The surface this nanobody covers on its target, a bacterial DUF559 domain-containing protein, is a short beta strand flanked by helices. It offers exposed backbone for hydrogen bonding and a patch of leucine, valine and phenylalanine side chains, with charged and polar residues around them.

The target sequence is: MTDAEKLLWSKLRNKQILGLQFYRQKPLLNFIVDFYCSSVNLVIECDGSQHYTNEGLEADRVRDEALAQLGLRVLRFDNGQVLREIDGVVQVVYQFIQQESPLY

The starting nanobody is: EVQLVESGGGLVQPGGSLTLSCAASGSISSFRVMAWYRQAPGKKRELVAGIFSSGLTFYMDSVKGRFTISRDNAKNSVYLQMNSLRAEDTAVYYCAADPRNSILGFDSYAYWGQGTLVTVSS

In silico complex, binder last:
């Protein structure tokens, strides 16, 4: 795991976010996703800069569409943001879950 | 090429309000996230608020409850309503957009506007 993934996992593990269980490195379809919570159908990805090319953007679109067919939502953060702005990342995760699944 | 153009900046007194607009040359329905960032003199660019294509919104704690982000697909625009403005809100405000489902960092957004200046001063 990268340093960004380790830091984000430190905030997701042990049901720290709304009492929800997250898993690391979860195989879904032909992909391995960085973080996954089945209770709210959420995938969280920490991305490197290669995802900003046209090829990377299209690959992300195809991956997101495949996951959406399973009912999963994808929330992406770049590695630099996780390392420099972890509190903001956690706020976005909280707000995303609360708006998508208000019963939690 | 997609272009983002901000407008609505200006001089306002503390406690006042402004509405910022970000107009896109292409359809904003192709972007999964649009966000407002700001940069005060001598400071790093920081996230303010964002909106996903689903309509979900998020706000940094410094602006939550005072700022509201919204979008209008028919006008290809995103808005930032800023209320109860404070001196620390003085900054150049930038609109950013990305076709992915959330990227909130430096260098992460595919498209950026040129900025609009907001000055909060008595």

All structures and binding effects described here are computed, not measured. Residues are numbered sequentially along each chain, without an antibody numbering scheme.

At the start, the binder's CDR2 loop lies against target L75 and the helix carrying V92 and F96, while CDR3 follows the strand around target R76. Every mutation is in the binder, and each candidate is built on and compared with the best design so far, called the reference.

What happens with S to E at position 54, S to D at 102, L to Y at 104 and F to Y at 106? The candidate ranks lower. In the reference, binder S102 rests on target L75, and binder L104 on target F77 and Q81. A charge beside leucine may be costly, but the candidate has no reliable pose to confirm this.

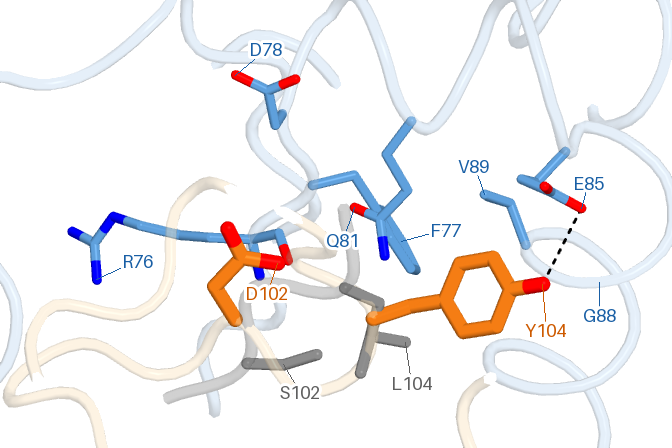
L to Y at 104 and S to D at 102 near target R76, F77 and Q81, with old side chains gray, new ones orange and target residues blue. Each close-up shows one of several predicted models, with close polar atoms joined by dashes; the text counts only contacts that most of the models share.

How about P to M at position 99, G to H at 105, F to E at 106 and D to W at 107? The calculation disfavors them. Of the original residues, only F106 has a substantial contact, with target R84. Replacing proline and glycine together could reshape CDR3, though the new arrangement is uncertain.

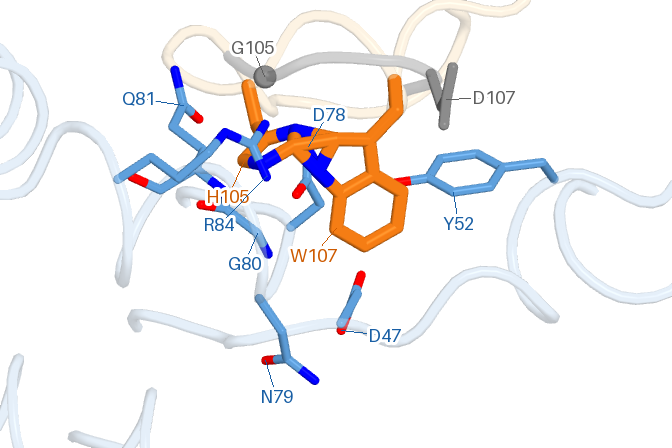
D to W at 107 and G to H at 105, overlaid on the reference pose near target Y52, D78 and Q81.

What comes of T to L at position 57, R to V at 100, F to Y at 106 and S to I at 108? The modelled interaction gets weaker. Binder R100 normally hydrogen bonds to the backbone of target H51 and lies along target L57, D60 and R76. Valine has neither that reach nor a side-chain donor, one plausible cause among these changes.

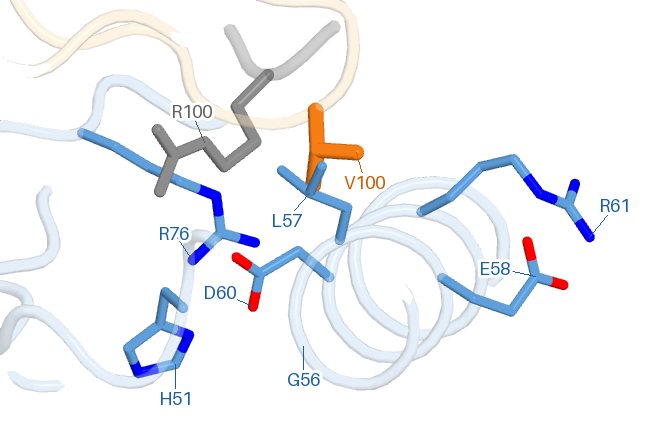
R to V at 100, overlaid on the reference pose near target H51, L57 and D60.

Where do R to K at position 32, S to G at 102, F to E at 106 and D to R at 107 lead? This candidate ranks worse. It removes the side chains resting on target L75 and R84 and reverses a charge near target Y52. With no dependable placement, the cause stays unresolved.

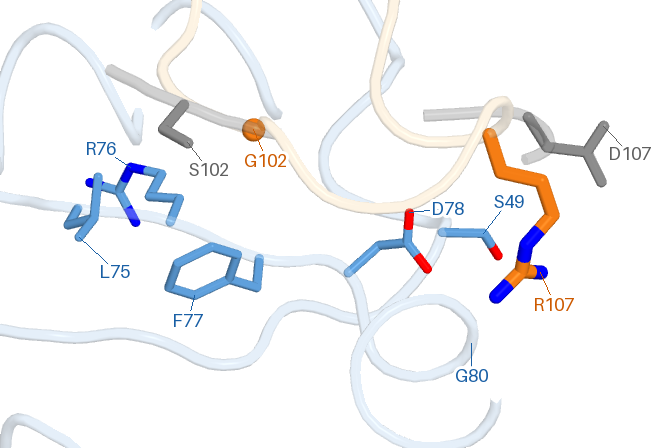
D to R at 107 and S to G at 102, drawn on the reference pose beside target L75, R76 and D78.

What about F to Y at position 52, R to H at 100, F to W at 106 and S to K at 108? The set is disfavored by the calculation, leaving the starting design as the reference. Binder F52 sits against target L75 and F96, where a hydroxyl may lack a partner. Histidine also seems too short to reproduce arginine's bond to target H51.

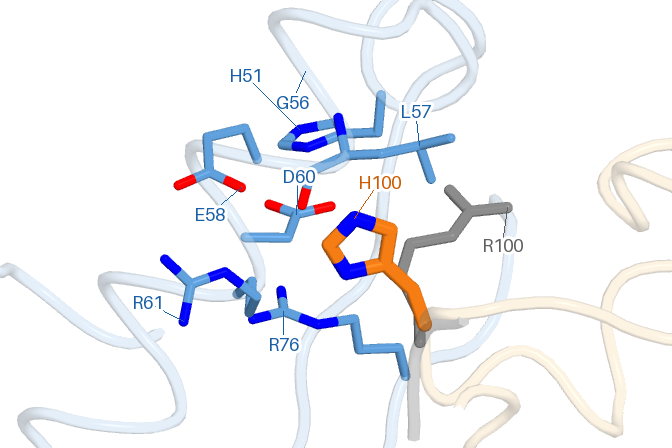
R to H at 100, drawn on the reference pose beside target H51, D60 and R76.

How does the design respond to N to E at position 101, S to G at 102, I to V at 103 and D to G at 107? The modelled interaction gets stronger, and this becomes the reference. Binder N101 had hydrogen bonded to the backbone of target V74, whereas the longer, negative glutamate forms a salt bridge with target R73. Valine keeps the backbone bond to target R76 and the contact with F77, and adds target V92.

The new glycines touch little, while binder F58 gains contact with target Q95. The charge pairing is an attractive explanation, but no mutation is tested alone.

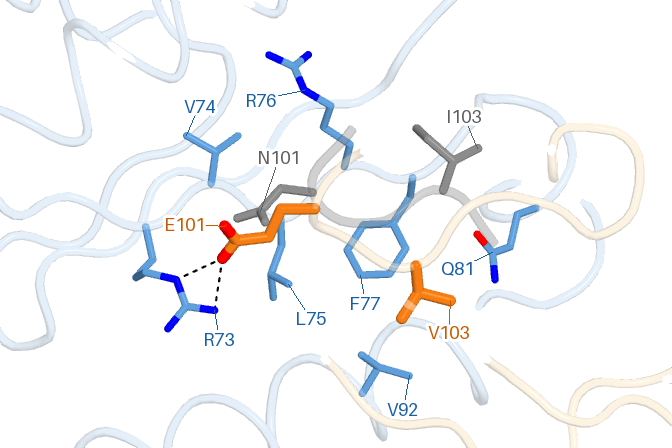
I to V at 103 and N to E at 101, with target R73, R76, F77 and V92.

What follows from R to K at position 32, F to L at 52 and S to I at 54? The candidate ranks below the new reference. Leucine replaces the ring lying on target L75 and F96, and isoleucine replaces a serine that grazes target R73 and E100. No trustworthy pose emerges, so the contacts leave the result unexplained.

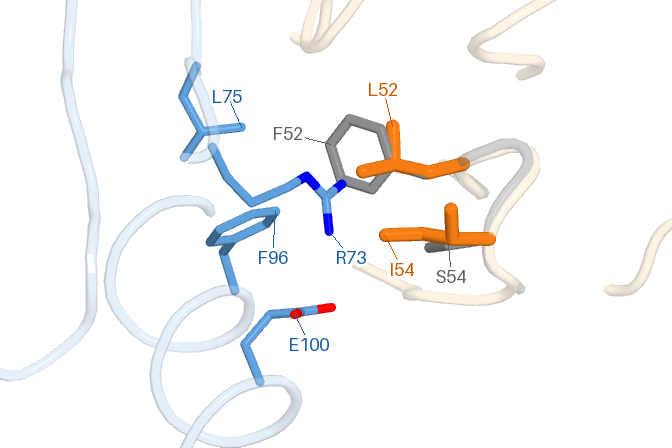
S to I at 54 and F to L at 52, overlaid on the reference pose near target L75, F96 and E100.

And if F to L at position 52 comes with R to Y at 100 and V to T at 103? The ranking is far worse. Threonine resembles valine in shape but would bring a hydroxyl against the nonpolar target F77 and V92. Losing binder R100, which in this reference leans on target Y52 and L57, may add to the cost.

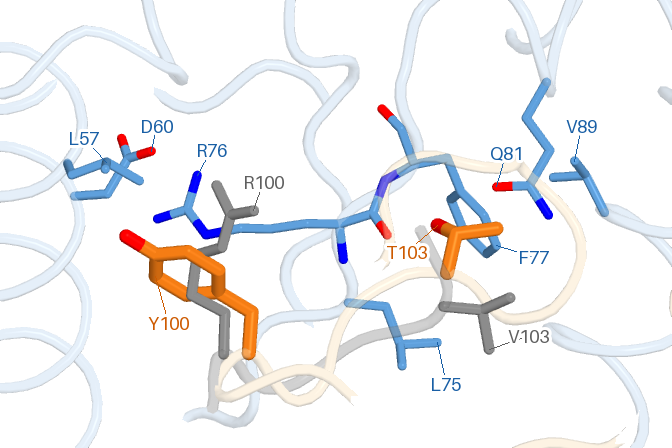
R to Y at 100 and V to T at 103, set on the reference pose near target L57, R76 and F77.

What is the effect of V to I at position 103, G to N at 105 and S to G at 108? The modelled interaction weakens. The backbone of binder G105 bonds to target D78 and Q81, in a shape asparagine may not adopt easily. Glycine at 108 removes the side chain that touches target Y52 and hydrogen bonds to D78.

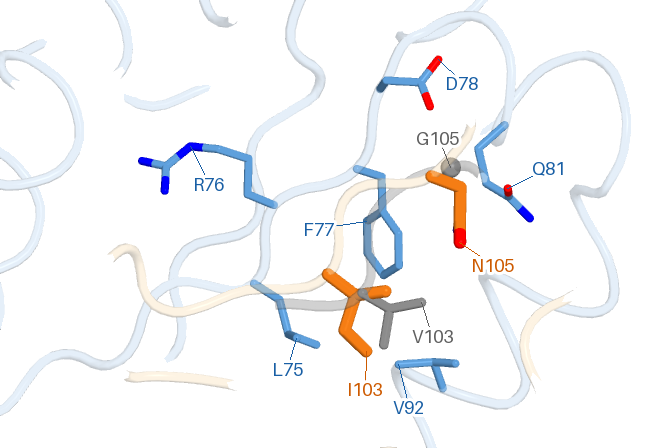
V to I at 103 and G to N at 105, with target F77, D78 and Q81.

How do F to Y at position 58, R to F at 100, G to V at 105 and F to A at 106 fare? They are heavily disfavored by the calculation. Valine could strain the backbone that meets target D78 and Q81, and phenylalanine removes the charge at 100. The ring against target V92 and Q95 changes too, so blame is hard to assign.

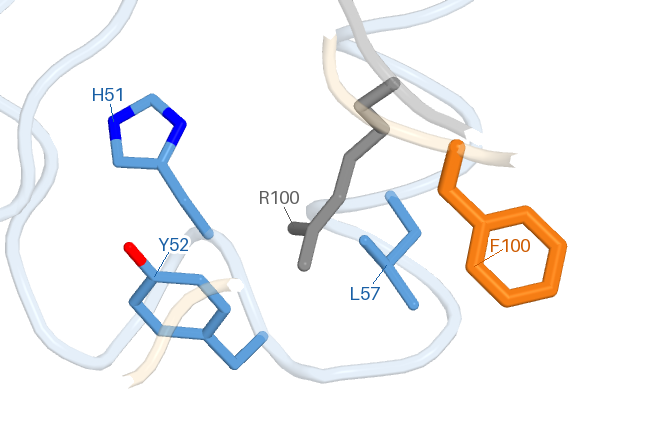
R to F at 100, set on the reference pose near target H51, Y52 and L57.

What do F to R at position 52, S to R at 54 and S to G at 108 produce? A candidate that ranks far lower. Its geometry is uncertain, but the arginines would put positive charge by the hydrophobic target L75 and F96 and near target R73. The serine that bonds to target D78 is also gone.

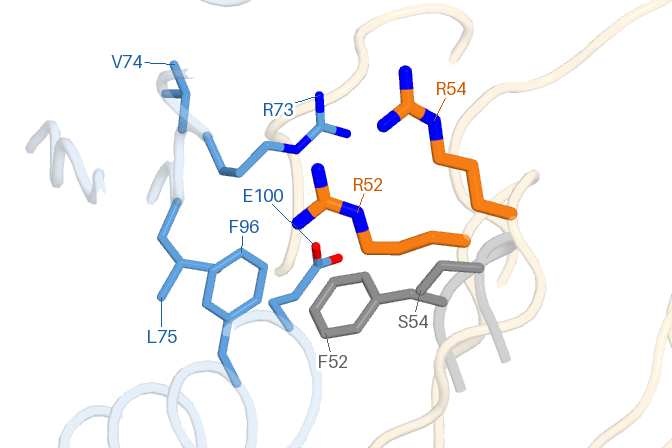
F to R at 52 and S to R at 54, with target R73, L75 and F96.

What of T to Q at position 57, Y to T at 59, G to E at 105 and S to F at 108? This combination ranks worse. Binder 57 and 59 bond to target Q99 and Q95 through backbone, which a mutation need not disrupt. Likelier problems lie by target D78, which could repel the glutamate and loses its serine partner.

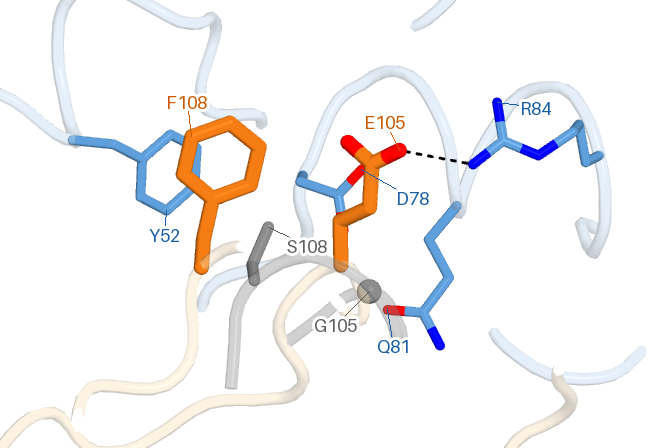
G to E at 105 and S to F at 108, with target Y52, D78 and Q81.

Does anything change with F to L at position 31 and S to I at 54? The modelled interaction becomes weaker. Binder F31 has no lasting target contact and S54 only brushes the surface, so the contacts offer no clear reason. An effect on the shape of CDR1 is possible.

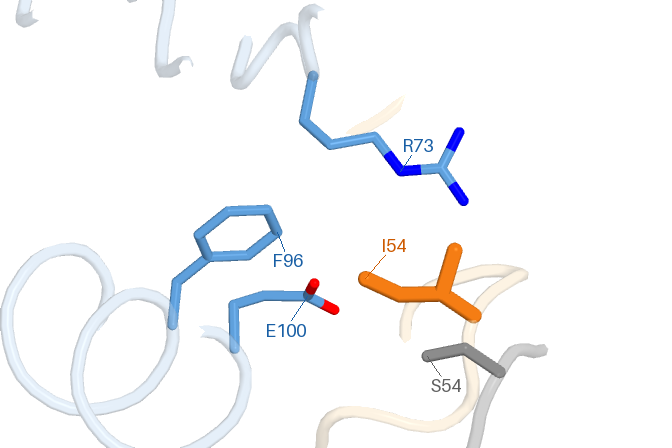
S to I at 54, with target R73, F96 and E100.

Where do L to Y at position 56, F to S at 58, F to W at 106 and S to Y at 108 land? Far lower in the ranking. Binder L56 and F58 together cover the target helix from V92 to E100. Serine would probably leave part of it bare, while the larger aromatic residues may crowd their sites.

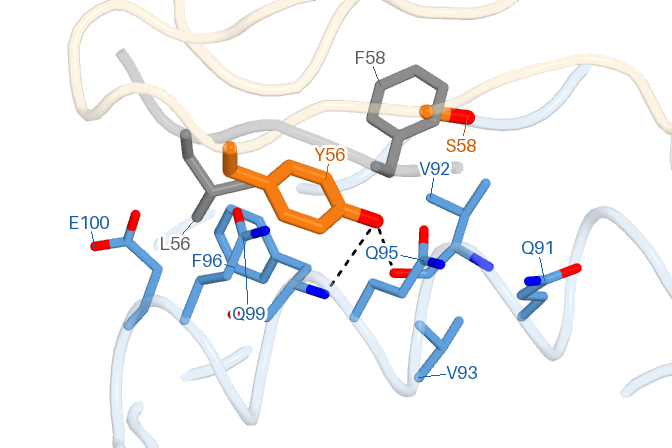
L to Y at 56 and F to S at 58, with target V92, Q95, F96 and Q99.

What happens with V to T at position 33, F to L at 52 and S to I at 54? The calculation favors this candidate, which takes over as the reference. The pose shifts: binder L52 only skims the hydrophobic patch, while I54 settles against target F96, Q99 and E100 and makes a backbone bond to Q99. Binder T57 loses its own bond to that glutamine, and binder L56 moves from target Q99 and E100 to V92 and Q95. Binder D61 ends up near target E85, a possible repulsion.

Better coverage of the helix may explain the gain. Yet the same mutations at 52 and 54 ranked lower alongside R to K at 32. Binder T33 has no stable target contact, so any help it gives is presumably indirect.

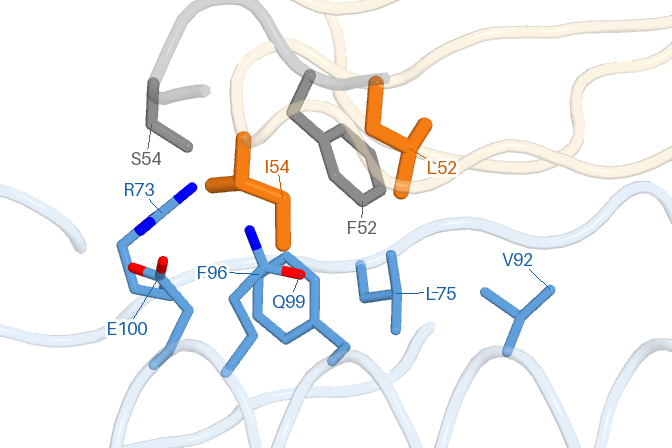
S to I at 54 and F to L at 52, with target L75, F96, Q99 and E100.

How about R to K at position 32 with F to E at 106? The pair ranks higher and is carried forward. Binder R32 had been close to the likewise positive target R73, and lysine shows no such contact, suggesting relief from repulsion. Position 106 has no persistent contact before or after. Both mutations appeared in earlier losing candidates, so their value may depend on context.

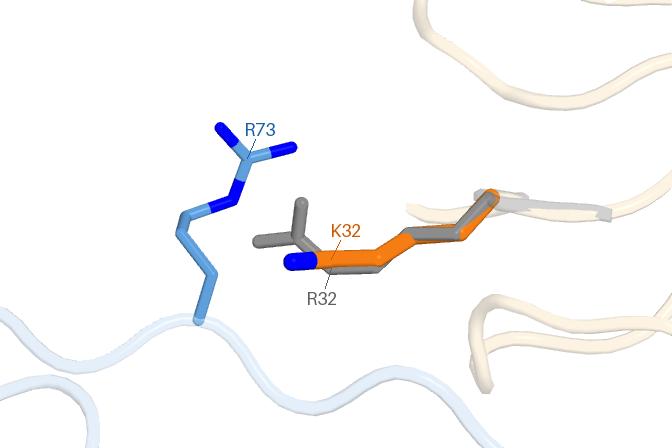
R to K at 32, with target R73.

What results from L to I at position 56, L to F at 104 and G to A at 107? The candidate ranks lower. Isoleucine keeps the contacts with target V92, Q95 and F96, phenylalanine lies on target R76 and D78, and alanine meets target Y52. Binder G105 and S108 even gain hydrogen bonds to target D78. These contacts do not explain the drop, a reminder that touching more does not guarantee a better prediction.

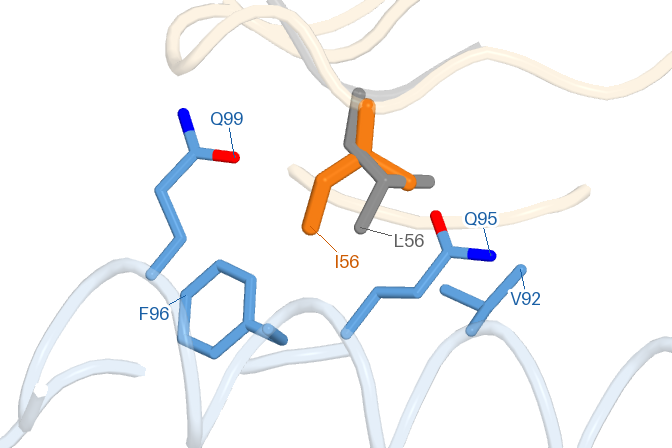
L to I at 56, with target V92, Q95, F96 and Q99.

And L to H at position 56, R to K at 100, S to E at 108 and A to D at 110? The modelled interaction gets much weaker. Histidine would bring polarity to target V92 and F96, and the new acids would sit by target Y52 and L57. Lysine stays positive but may not match arginine's combined hold on target H51 and D60. Without a credible pose, these remain inferences.

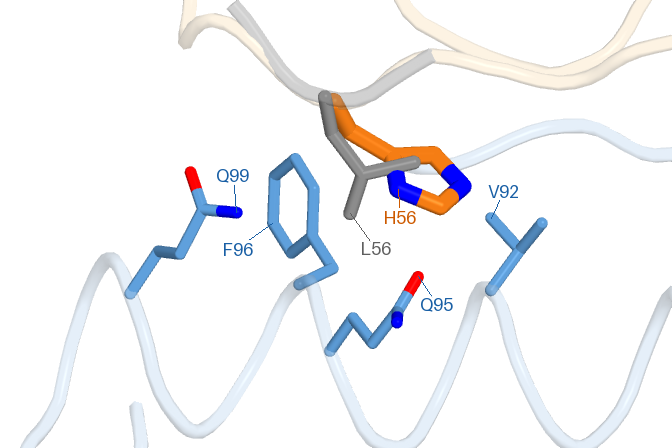
L to H at 56, overlaid on the reference pose near target V92, Q95 and F96.

The best design overall is the one that added R to K at 32 and F to E at 106, on top of the accepted mutations at 33, 52, 54, 101, 102, 103 and 107. It ranks far better than the start, and its interface is predicted with moderate confidence.

Its sequence is: EVQLVESGGGLVQPGGSLTLSCAASGSISSFKTMAWYRQAPGKKRELVAGILSIGLTFYMDSVKGRFTISRDNAKNSVYLQMNSLRAEDTAVYYCAADPREGVLGEGSYAYWGQGTLVTVSS

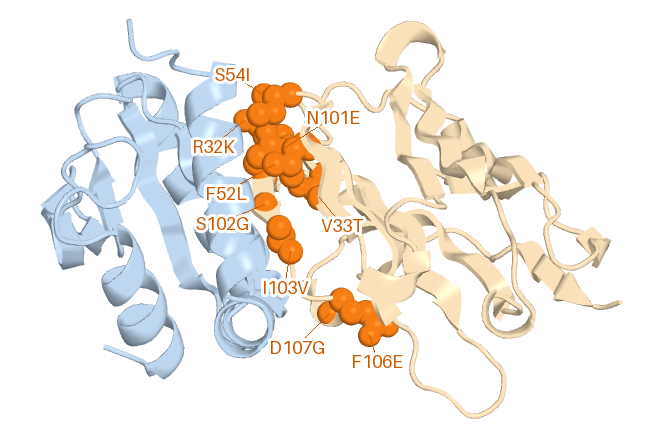
The final complex, with the target pale blue, the binder pale orange and side chains that differ from the start as orange spheres.

On the target's strand, the predictions favor an acid at binder 101 to pair with target R73 and a compact hydrophobe at 103 against target F77 and V92, with the backbone of this stretch bonding to target R76 and D78. They favor arginine at 100, reaching the target H51 backbone and forming a salt bridge with D60, and a small serine at 108 beside target Y52. On the helix around target F96, they favor leucine at 56 and isoleucine at 54, the latter in the company of binder T33 and L52.

The predictions argue against positive charge near target R73, polar replacements on the hydrophobic patch, larger residues at binder 105 or 108, and giving up binder R100. Because the mutations came in groups, these preferences are best read as applying to combinations.